Nanobody edits against elongation factor 1-beta

The target, elongation factor 1-beta: MIVSKLLAVIKILPEDDSVSLDKLKDDLKAALPKGEKDLYVHKFQEEEIAFGLKALKVFVIMPGDYSGGTQPVEDAFAAVKGVGQVDVEIVQTLPG

The starting nanobody, numbered sequentially like the target: QVQLVESGGGLVQAGGSLRLSCAASGFFDYIYNYRWYRQAPGKEREWVAAISTRDGKTYYADSVKGRFTISRDNAKNTVYLQMNSLKPEDTAVYYCNVLAGPTPGIYQPYWGQGTQVTVSA

A model of the two together, with the target as the first chain:
């Protein structure tokens, strides 16, 4: 049986303006749960918020039947040093 | 359209229990998951628990493991949070959240208004 994949767009707000976005990207990738080859960060987008503050949009690919859905990823990201807030913006099934 | 209504909050002594409910209503046919969040005064909103509609598995933040239990009633589109052994640090507004949509394969977050839980020493 072929399992569809999901795209989860997760917005990360840094704790404050001292957080290096480049380091944060590396730390977020490293924090992903291990053991699933189809769970990975597809890309990042930096998004300016007012007054020079930036957030990260993290585009995560995962199996459609991943246990817990996006929750294990959200928990892992929330535990990364420098992360202030983790919000799922959308979860979308990719066309098969 | 989509409405989430939390209930069951209140004032309780430390060591006590409360059961929160979140009833979902409106025109959404596809729910990806149910989640509970909380926000204490002056703090950022933090995730508490989640239940997957696909396999029924439950997930908990470390701070509540063993004390809180999330469950759902499929027939009522209702999710519950049983909170036992409450501590003053559990004091917060608790929010229900769902990822849902009217179309299969596209899910967006919906939030309730929150219910206050206050745990006195």
């Amino acid at each position: 049986m072929i399992v569809s994949k999901l795209l989860a767009v997760i917005k990360i707000l840094p704790e404050d303006d001292s957080v290096s976005l480049d380091k944060l990207k590396d730390d977020l990738k490293a924090a992903l749960p291990k053991g699933e080859k189809d769970l990975y960060v597809h890309k990042f987008q930096e998004e300016e918020i007012a007054f020079g503050l930036k957030a990260l949009k993290v585009f995560v690919i995962m199996p459609g039947d991943y246990s817990g859905g996006t929750q294990p990823v959200e928990d892992a990201f929330a535990a990364v040093k420098g992360v202030g807030q983790v919000d799922v913006e959308i979860v979308q099934t990719l066309p098969g | 359209q989509v409405q989430l209504v939390e209930s069951g909050g209140g004032l309780v002594q430390a060591g006590g229990s409360l059961r929160l409910s979140c009833a979902a209503s409106g025109f959404f046919d596809y729910i990806y998951n149910y989640r509970w969040y909380r926000q204490a005064p002056g703090k950022e909103r933090e995730w508490v628990a989640a239940i997957s509609t696909r396999d029924g598995k439950t997930y908990y933040a470390d701070s509540v493991k063993g004390r809180f239990t999330i469950s759902r009633d499929n027939a009522k589109n209702t999710v519950y949070l049983q909170m036992n052994s409450l501590k003053p640090e559990d004091t917060a507004v608790y929010y229900c959240n769902v990822l849902a949509g009217p179309t299969p394969g596209i899910y967006q977050p919906y939030w309730g208004q929150g219910t206050q839980v206050t745990v006195s020493a």

All structures and binding outcomes here were computed, and none was checked by experiment.

Step 1. Swapping in G105->N gave a much weaker predicted binder. In the nanobody's CDR3, G105 had made a backbone-to-backbone hydrogen bond with target strand residue T93. The variant could not be placed reliably on the target, and since asparagine can make the same backbone bond, that contact does not explain the loss.

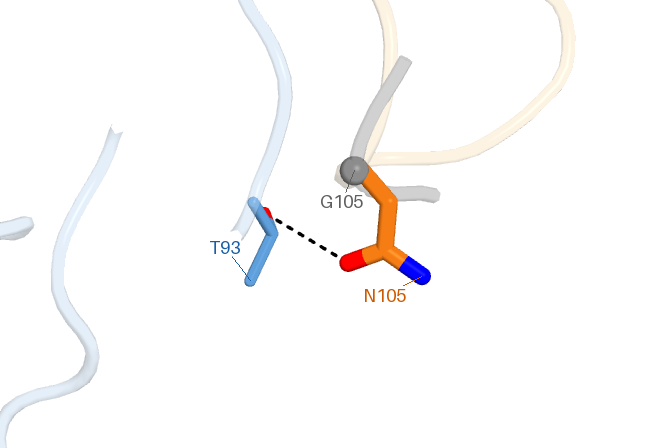
G105->N beside target T93, with the old residue in gray, the new one in orange and the target in blue. The close-ups each come from a single predicted structure, whose polar contacts are dashed; the text counts only contacts that most of the models share.

Step 2. For the P109->F variant, predicted binding strength shrank sharply. P109 in CDR3 had only grazed target V88 and E89, and no dependable pose emerged with phenylalanine. Proline may have mattered more for holding the loop's shape than for contact.

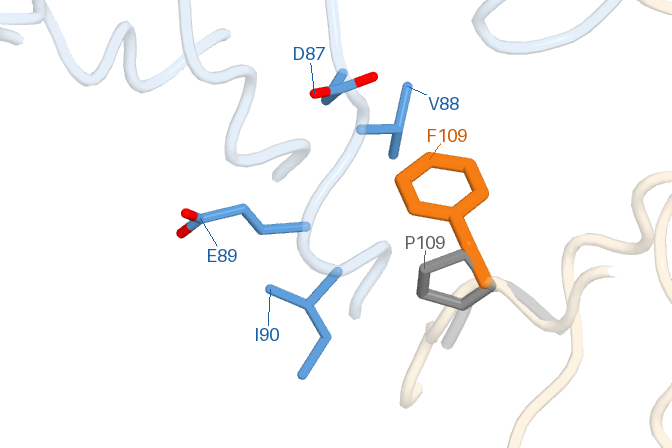
P109->F overlaid on the earlier pose, with target D87, V88, E89 and I90.

Step 3. The I106->V variant kept about the predicted strength of the best design so far, still the starting one. I106 in CDR3 had rested against target I90, and valine reached both I90 and Q92. Either branched hydrophobic side chain seemed to suit this strand surface, and isoleucine stayed.

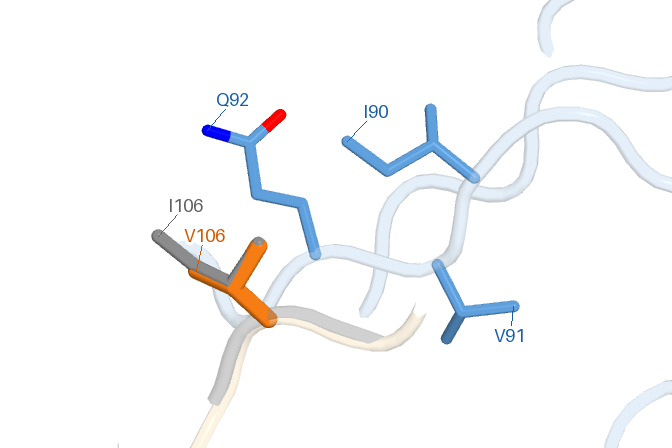
I106->V with target I90, V91 and Q92.

Step 4. After Y59->R, predicted binding deteriorated. Y59 in CDR2 had lain against target loop residues S67 and G68, hydrogen bonding to S67 and the G68 backbone. Arginine left the pose uncertain, perhaps because a flexible, charged chain replaced a flat ring poorly.

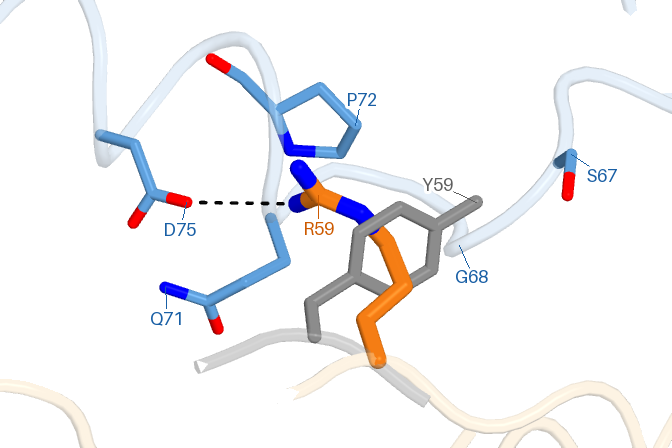
Y59->R with target S67, G68, Q71, P72 and D75.

Step 5. Predicted affinity following P109->N fell far below that of the best design so far. Proline's light touch on target V88 and E89 again gave way to an unresolved pose. A small polar residue failing like a large aromatic one suggested that the loop needed proline's rigidity.

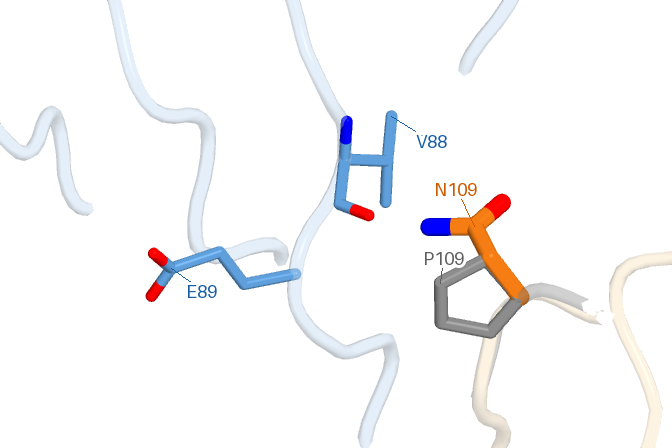
P109->N overlaid on the earlier pose, with target V88 and E89.

Step 6. Swapping in S52->H gave a stronger predicted binder. S52 in CDR2 had made no lasting contact, whereas histidine just reached target G68 and G69. Glycines leave the backbone exposed, which may suit a flat, polar ring. Binder Y32 lost its contact with target G69, W47 its contact with D75, and R54 its hydrogen bond to the G64 backbone, so the contacts only partly explain the gain. H52 was carried forward.

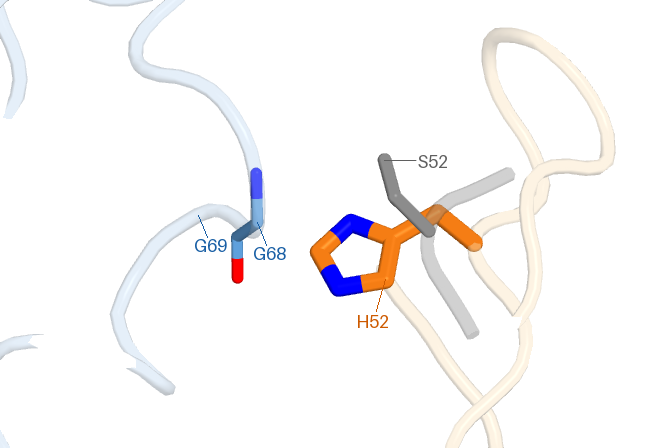
S52->H with target G68 and G69.

Step 7. For the variant combining Y32->H and H52->N, predicted strength dropped steeply. Y32 in CDR1 had leaned on target L6, while H52 brushed G68 and G69. The pair gave no trustworthy pose. Both edits reduced the surface available for packing, but neither could be blamed individually.

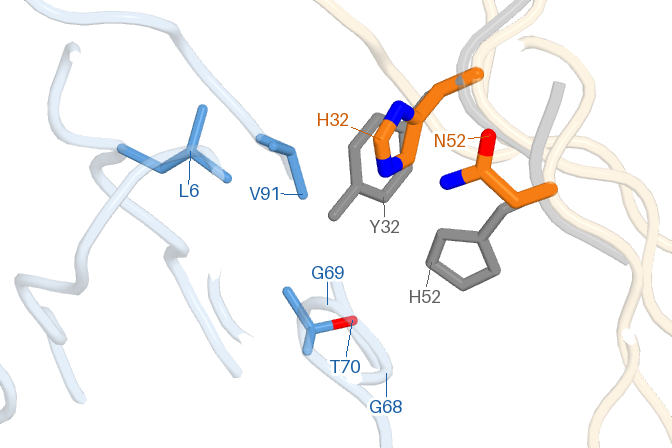
Y32->H and H52->N overlaid on the earlier pose, with target L6, G68, G69, T70 and V91.

Step 8. With Y32->F and G105->N together, the modelled interaction gained strength over the best design so far. Y32 had packed only against target L6, but F32 also reached G69, T70 and V91, plausibly because a ring without a hydroxyl suited this largely nonpolar patch. N105 kept the backbone pairing with target T93, though another backbone hydrogen bond to it disappeared. Binder W47, A50 and H52 gained packing against target D75, Q71 and G68 respectively, while binder Y37 lost its hydrogen bond to E74. Both edits were kept. G105->N had fared badly alone, but on a design without H52, so credit could not be assigned.

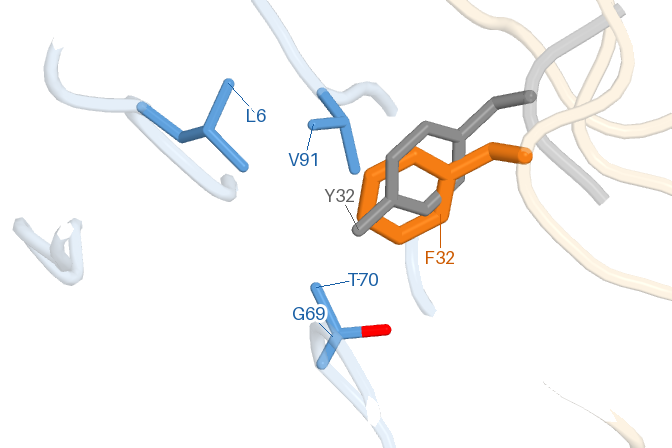
Y32->F with target L6, G69, T70 and V91.

Step 9. Predicted binding deteriorated badly after P109->Y. P109 had by then settled against target E89, and tyrosine produced no reliable pose. Like phenylalanine and asparagine, it lacked the backbone constraint that proline probably supplied.

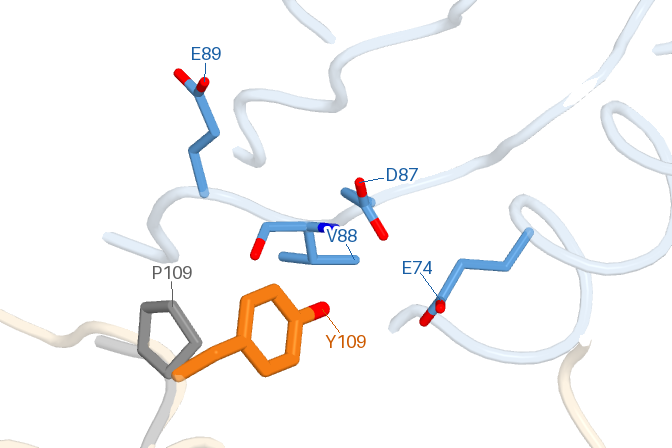
P109->Y overlaid on the earlier pose, with target E74, D87, V88 and E89.

Step 10. Following D55->L, predicted affinity decreased greatly. D55 in CDR2 had hydrogen bonded to the backbone of target G68. Leucine's side chain cannot do that, which may be why the variant had no well-defined placement.

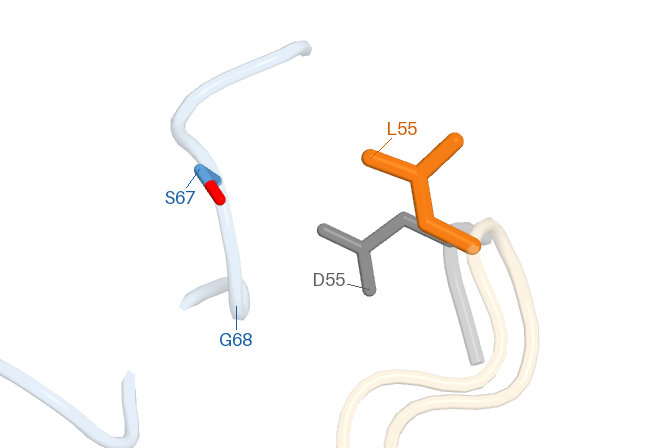
D55->L overlaid on the earlier pose, with target S67 and G68.

Step 11. Swapping in R35->L and Y59->W gave a far weaker predicted binder. R35 in CDR1 had formed a salt bridge with target helix residue E74, and Y59 had covered G68, Q71 and P72. The new pose was uncertain. Leucine removed the partner for E74's charge and tryptophan added bulk, so either or both could have been responsible.

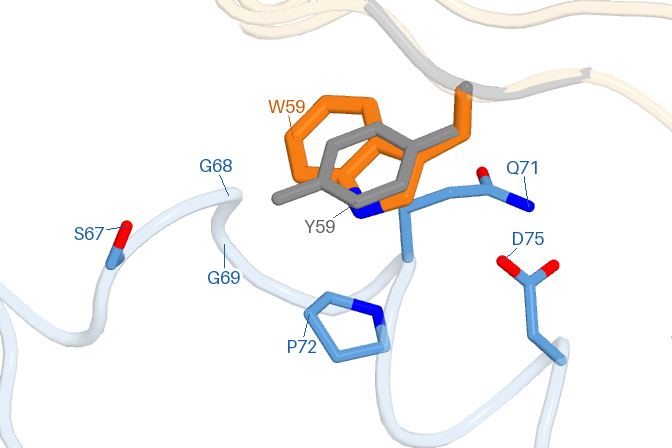
Y59->W overlaid on the earlier pose, with target S67, G68, G69, Q71, P72 and D75.

Step 12. For the variant with N33->I and Y107->F, predicted strength shrank considerably. N33 in CDR1 had skimmed target T70 and E74, while Y107 in CDR3 both packed against V91 and paired with its backbone. No convincing pose remained. Phenylalanine could in principle preserve both Y107 contacts, but the edits' effects were not separated.

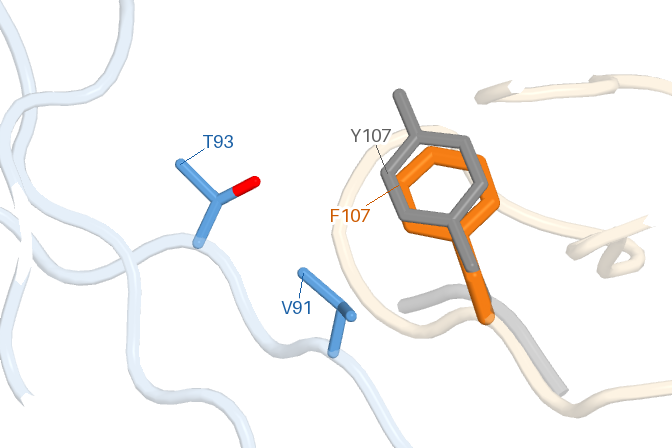
Y107->F with target V91 and T93.

Step 13. With N33->Y, the modelled interaction lost much strength against the best design so far. Tyrosine kept asparagine's faint contacts with target T70 and E74 and also grazed V88. New hydrogen bonds ran from binder R35 to target Q71, and from H52 and R54 to the G68 and G64 backbones. However, H52 lost its bond to the G69 backbone, A50 came off Q71 and R54 came off D65. The ring may have disturbed its neighbours' fit in ways the extra bonds did not repay.

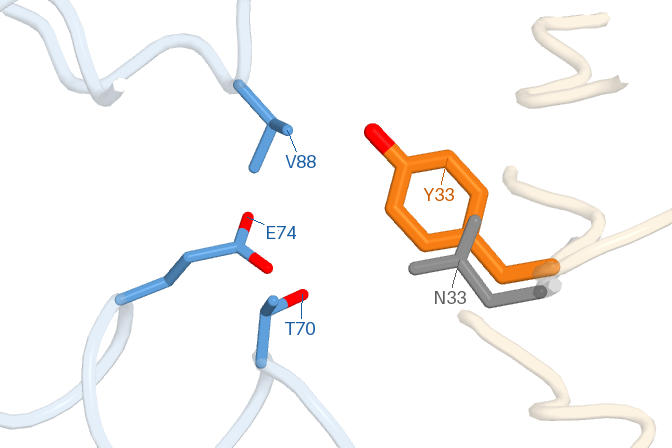
N33->Y with target T70, E74 and V88.

Step 14. After Q108->R, predicted binding worsened. Both side chains at this CDR3 position rested on target I90. Binder Y37 regained its hydrogen bond to E74, but F32 lost G69 and T70, and A50 lost Q71. The cost seemed to lie in looser packing elsewhere.

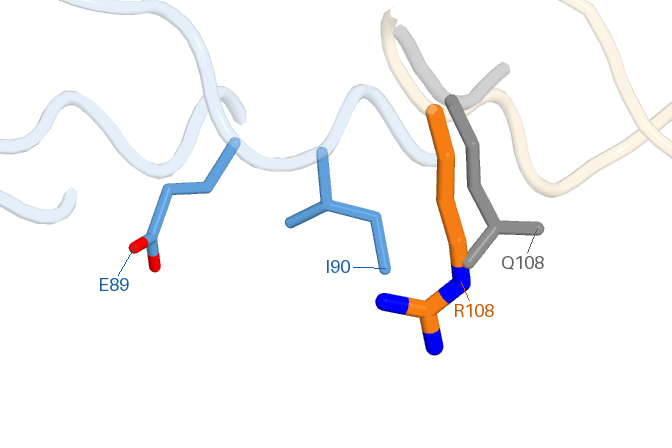
Q108->R with target E89 and I90.

Step 15. Predicted affinity following R54->N decreased sharply. R54 in CDR2 had lain against target D65, while asparagine held no consistent contact. Binder W47 gained a hydrogen bond to Q71, but F32 lost T70, Y59 lost P72, and D55 lost its bond to the G68 backbone. Arginine's reach and positive charge probably helped secure this acidic part of the target loop.

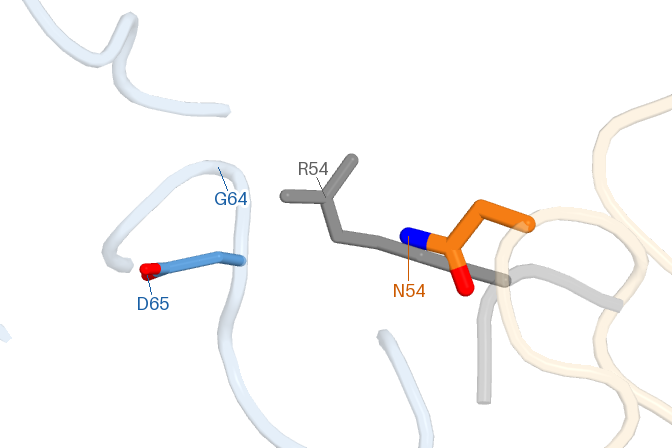
R54->N with target G64 and D65.

Step 16. Swapping in A50->G produced a stronger predicted binder. A50 in CDR2 had touched target Q71, and glycine made no regular contact. The contacts do not explain the gain, although removing the methyl group may have given Q71 more room. G50 was carried forward.

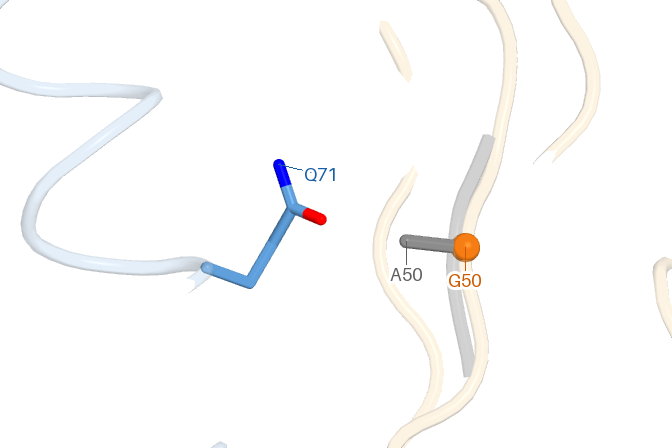
A50->G with target Q71.

Step 17. For the N33->V variant, predicted strength fell a long way. N33 had only brushed target T70, yet valine left no credible pose. With tyrosine also unfavorable, and isoleucine part of an unfavorable pair, this position seemed to prefer a small polar residue, perhaps to support CDR1's shape.

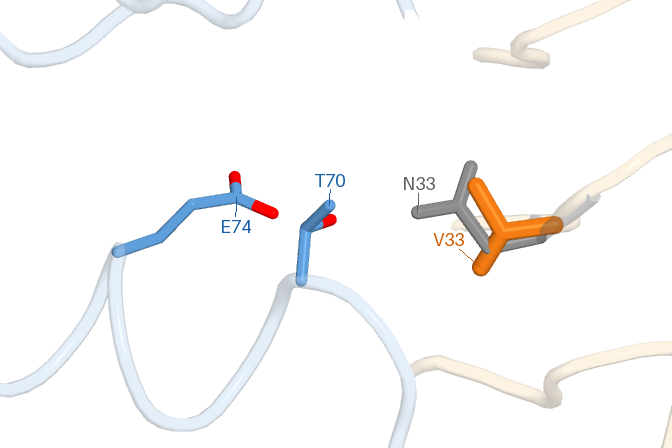
N33->V with target T70 and E74.

Step 18. With R35->K, the modelled interaction gained strength over the best design so far. Lysine preserved the salt bridge with target E74, and binder L99 in CDR3 gained packing against V91. The slimmer charged tip may have allowed a closer fit. K35 was kept.

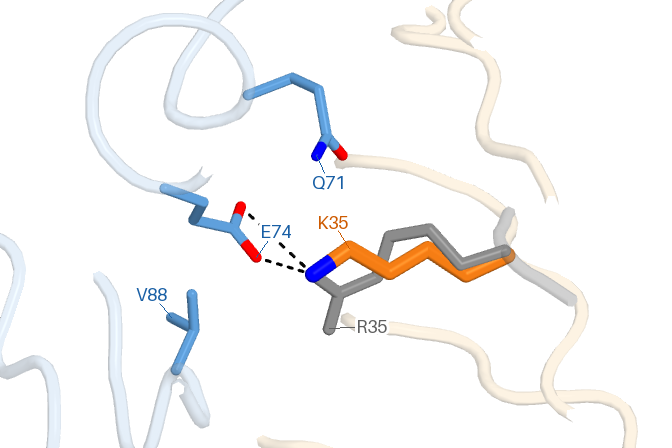
R35->K with target Q71, E74 and V88.

The best design overall carried Y32->F, R35->K, A50->G, S52->H and G105->N. It had a confidently modelled interface and far stronger predicted binding than the start.

Its sequence: QVQLVESGGGLVQAGGSLRLSCAASGFFDYIFNYKWYRQAPGKEREWVAGIHTRDGKTYYADSVKGRFTISRDNAKNTVYLQMNSLKPEDTAVYYCNVLAGPTPNIYQPYWGQGTQVTVSA

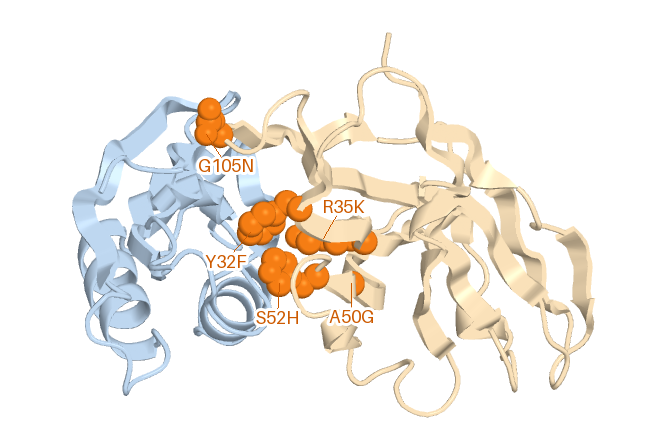
The final complex, with the target in pale blue, the binder in pale orange and the side chains that differ from the start as orange spheres.

Along the target's strand from V88 to T93, the predictions favor backbone pairing through binder positions 105 and 107, with hydrophobic packing from L99, Y107 and isoleucine or valine at 106. Binder F32 covers target L6, G69, T70 and V91, though it was only tried together with N105.

Opposite the target's acidic residues, the favored designs put positive charges: binder K35 at E74, framework R45 at D87 (never varied) and R54 beside D65. Against the target's glycine-rich loop and the adjoining helix, they use the rings of binder H52 and Y59, hydrogen bonds from H52, D55 and K57, and glycine at 50 to leave room near Q71.

The predictions argue against replacing binder P109 or N33 despite their modest contacts, shortening R54, making D55 hydrophobic, or putting arginine at 59 or 108.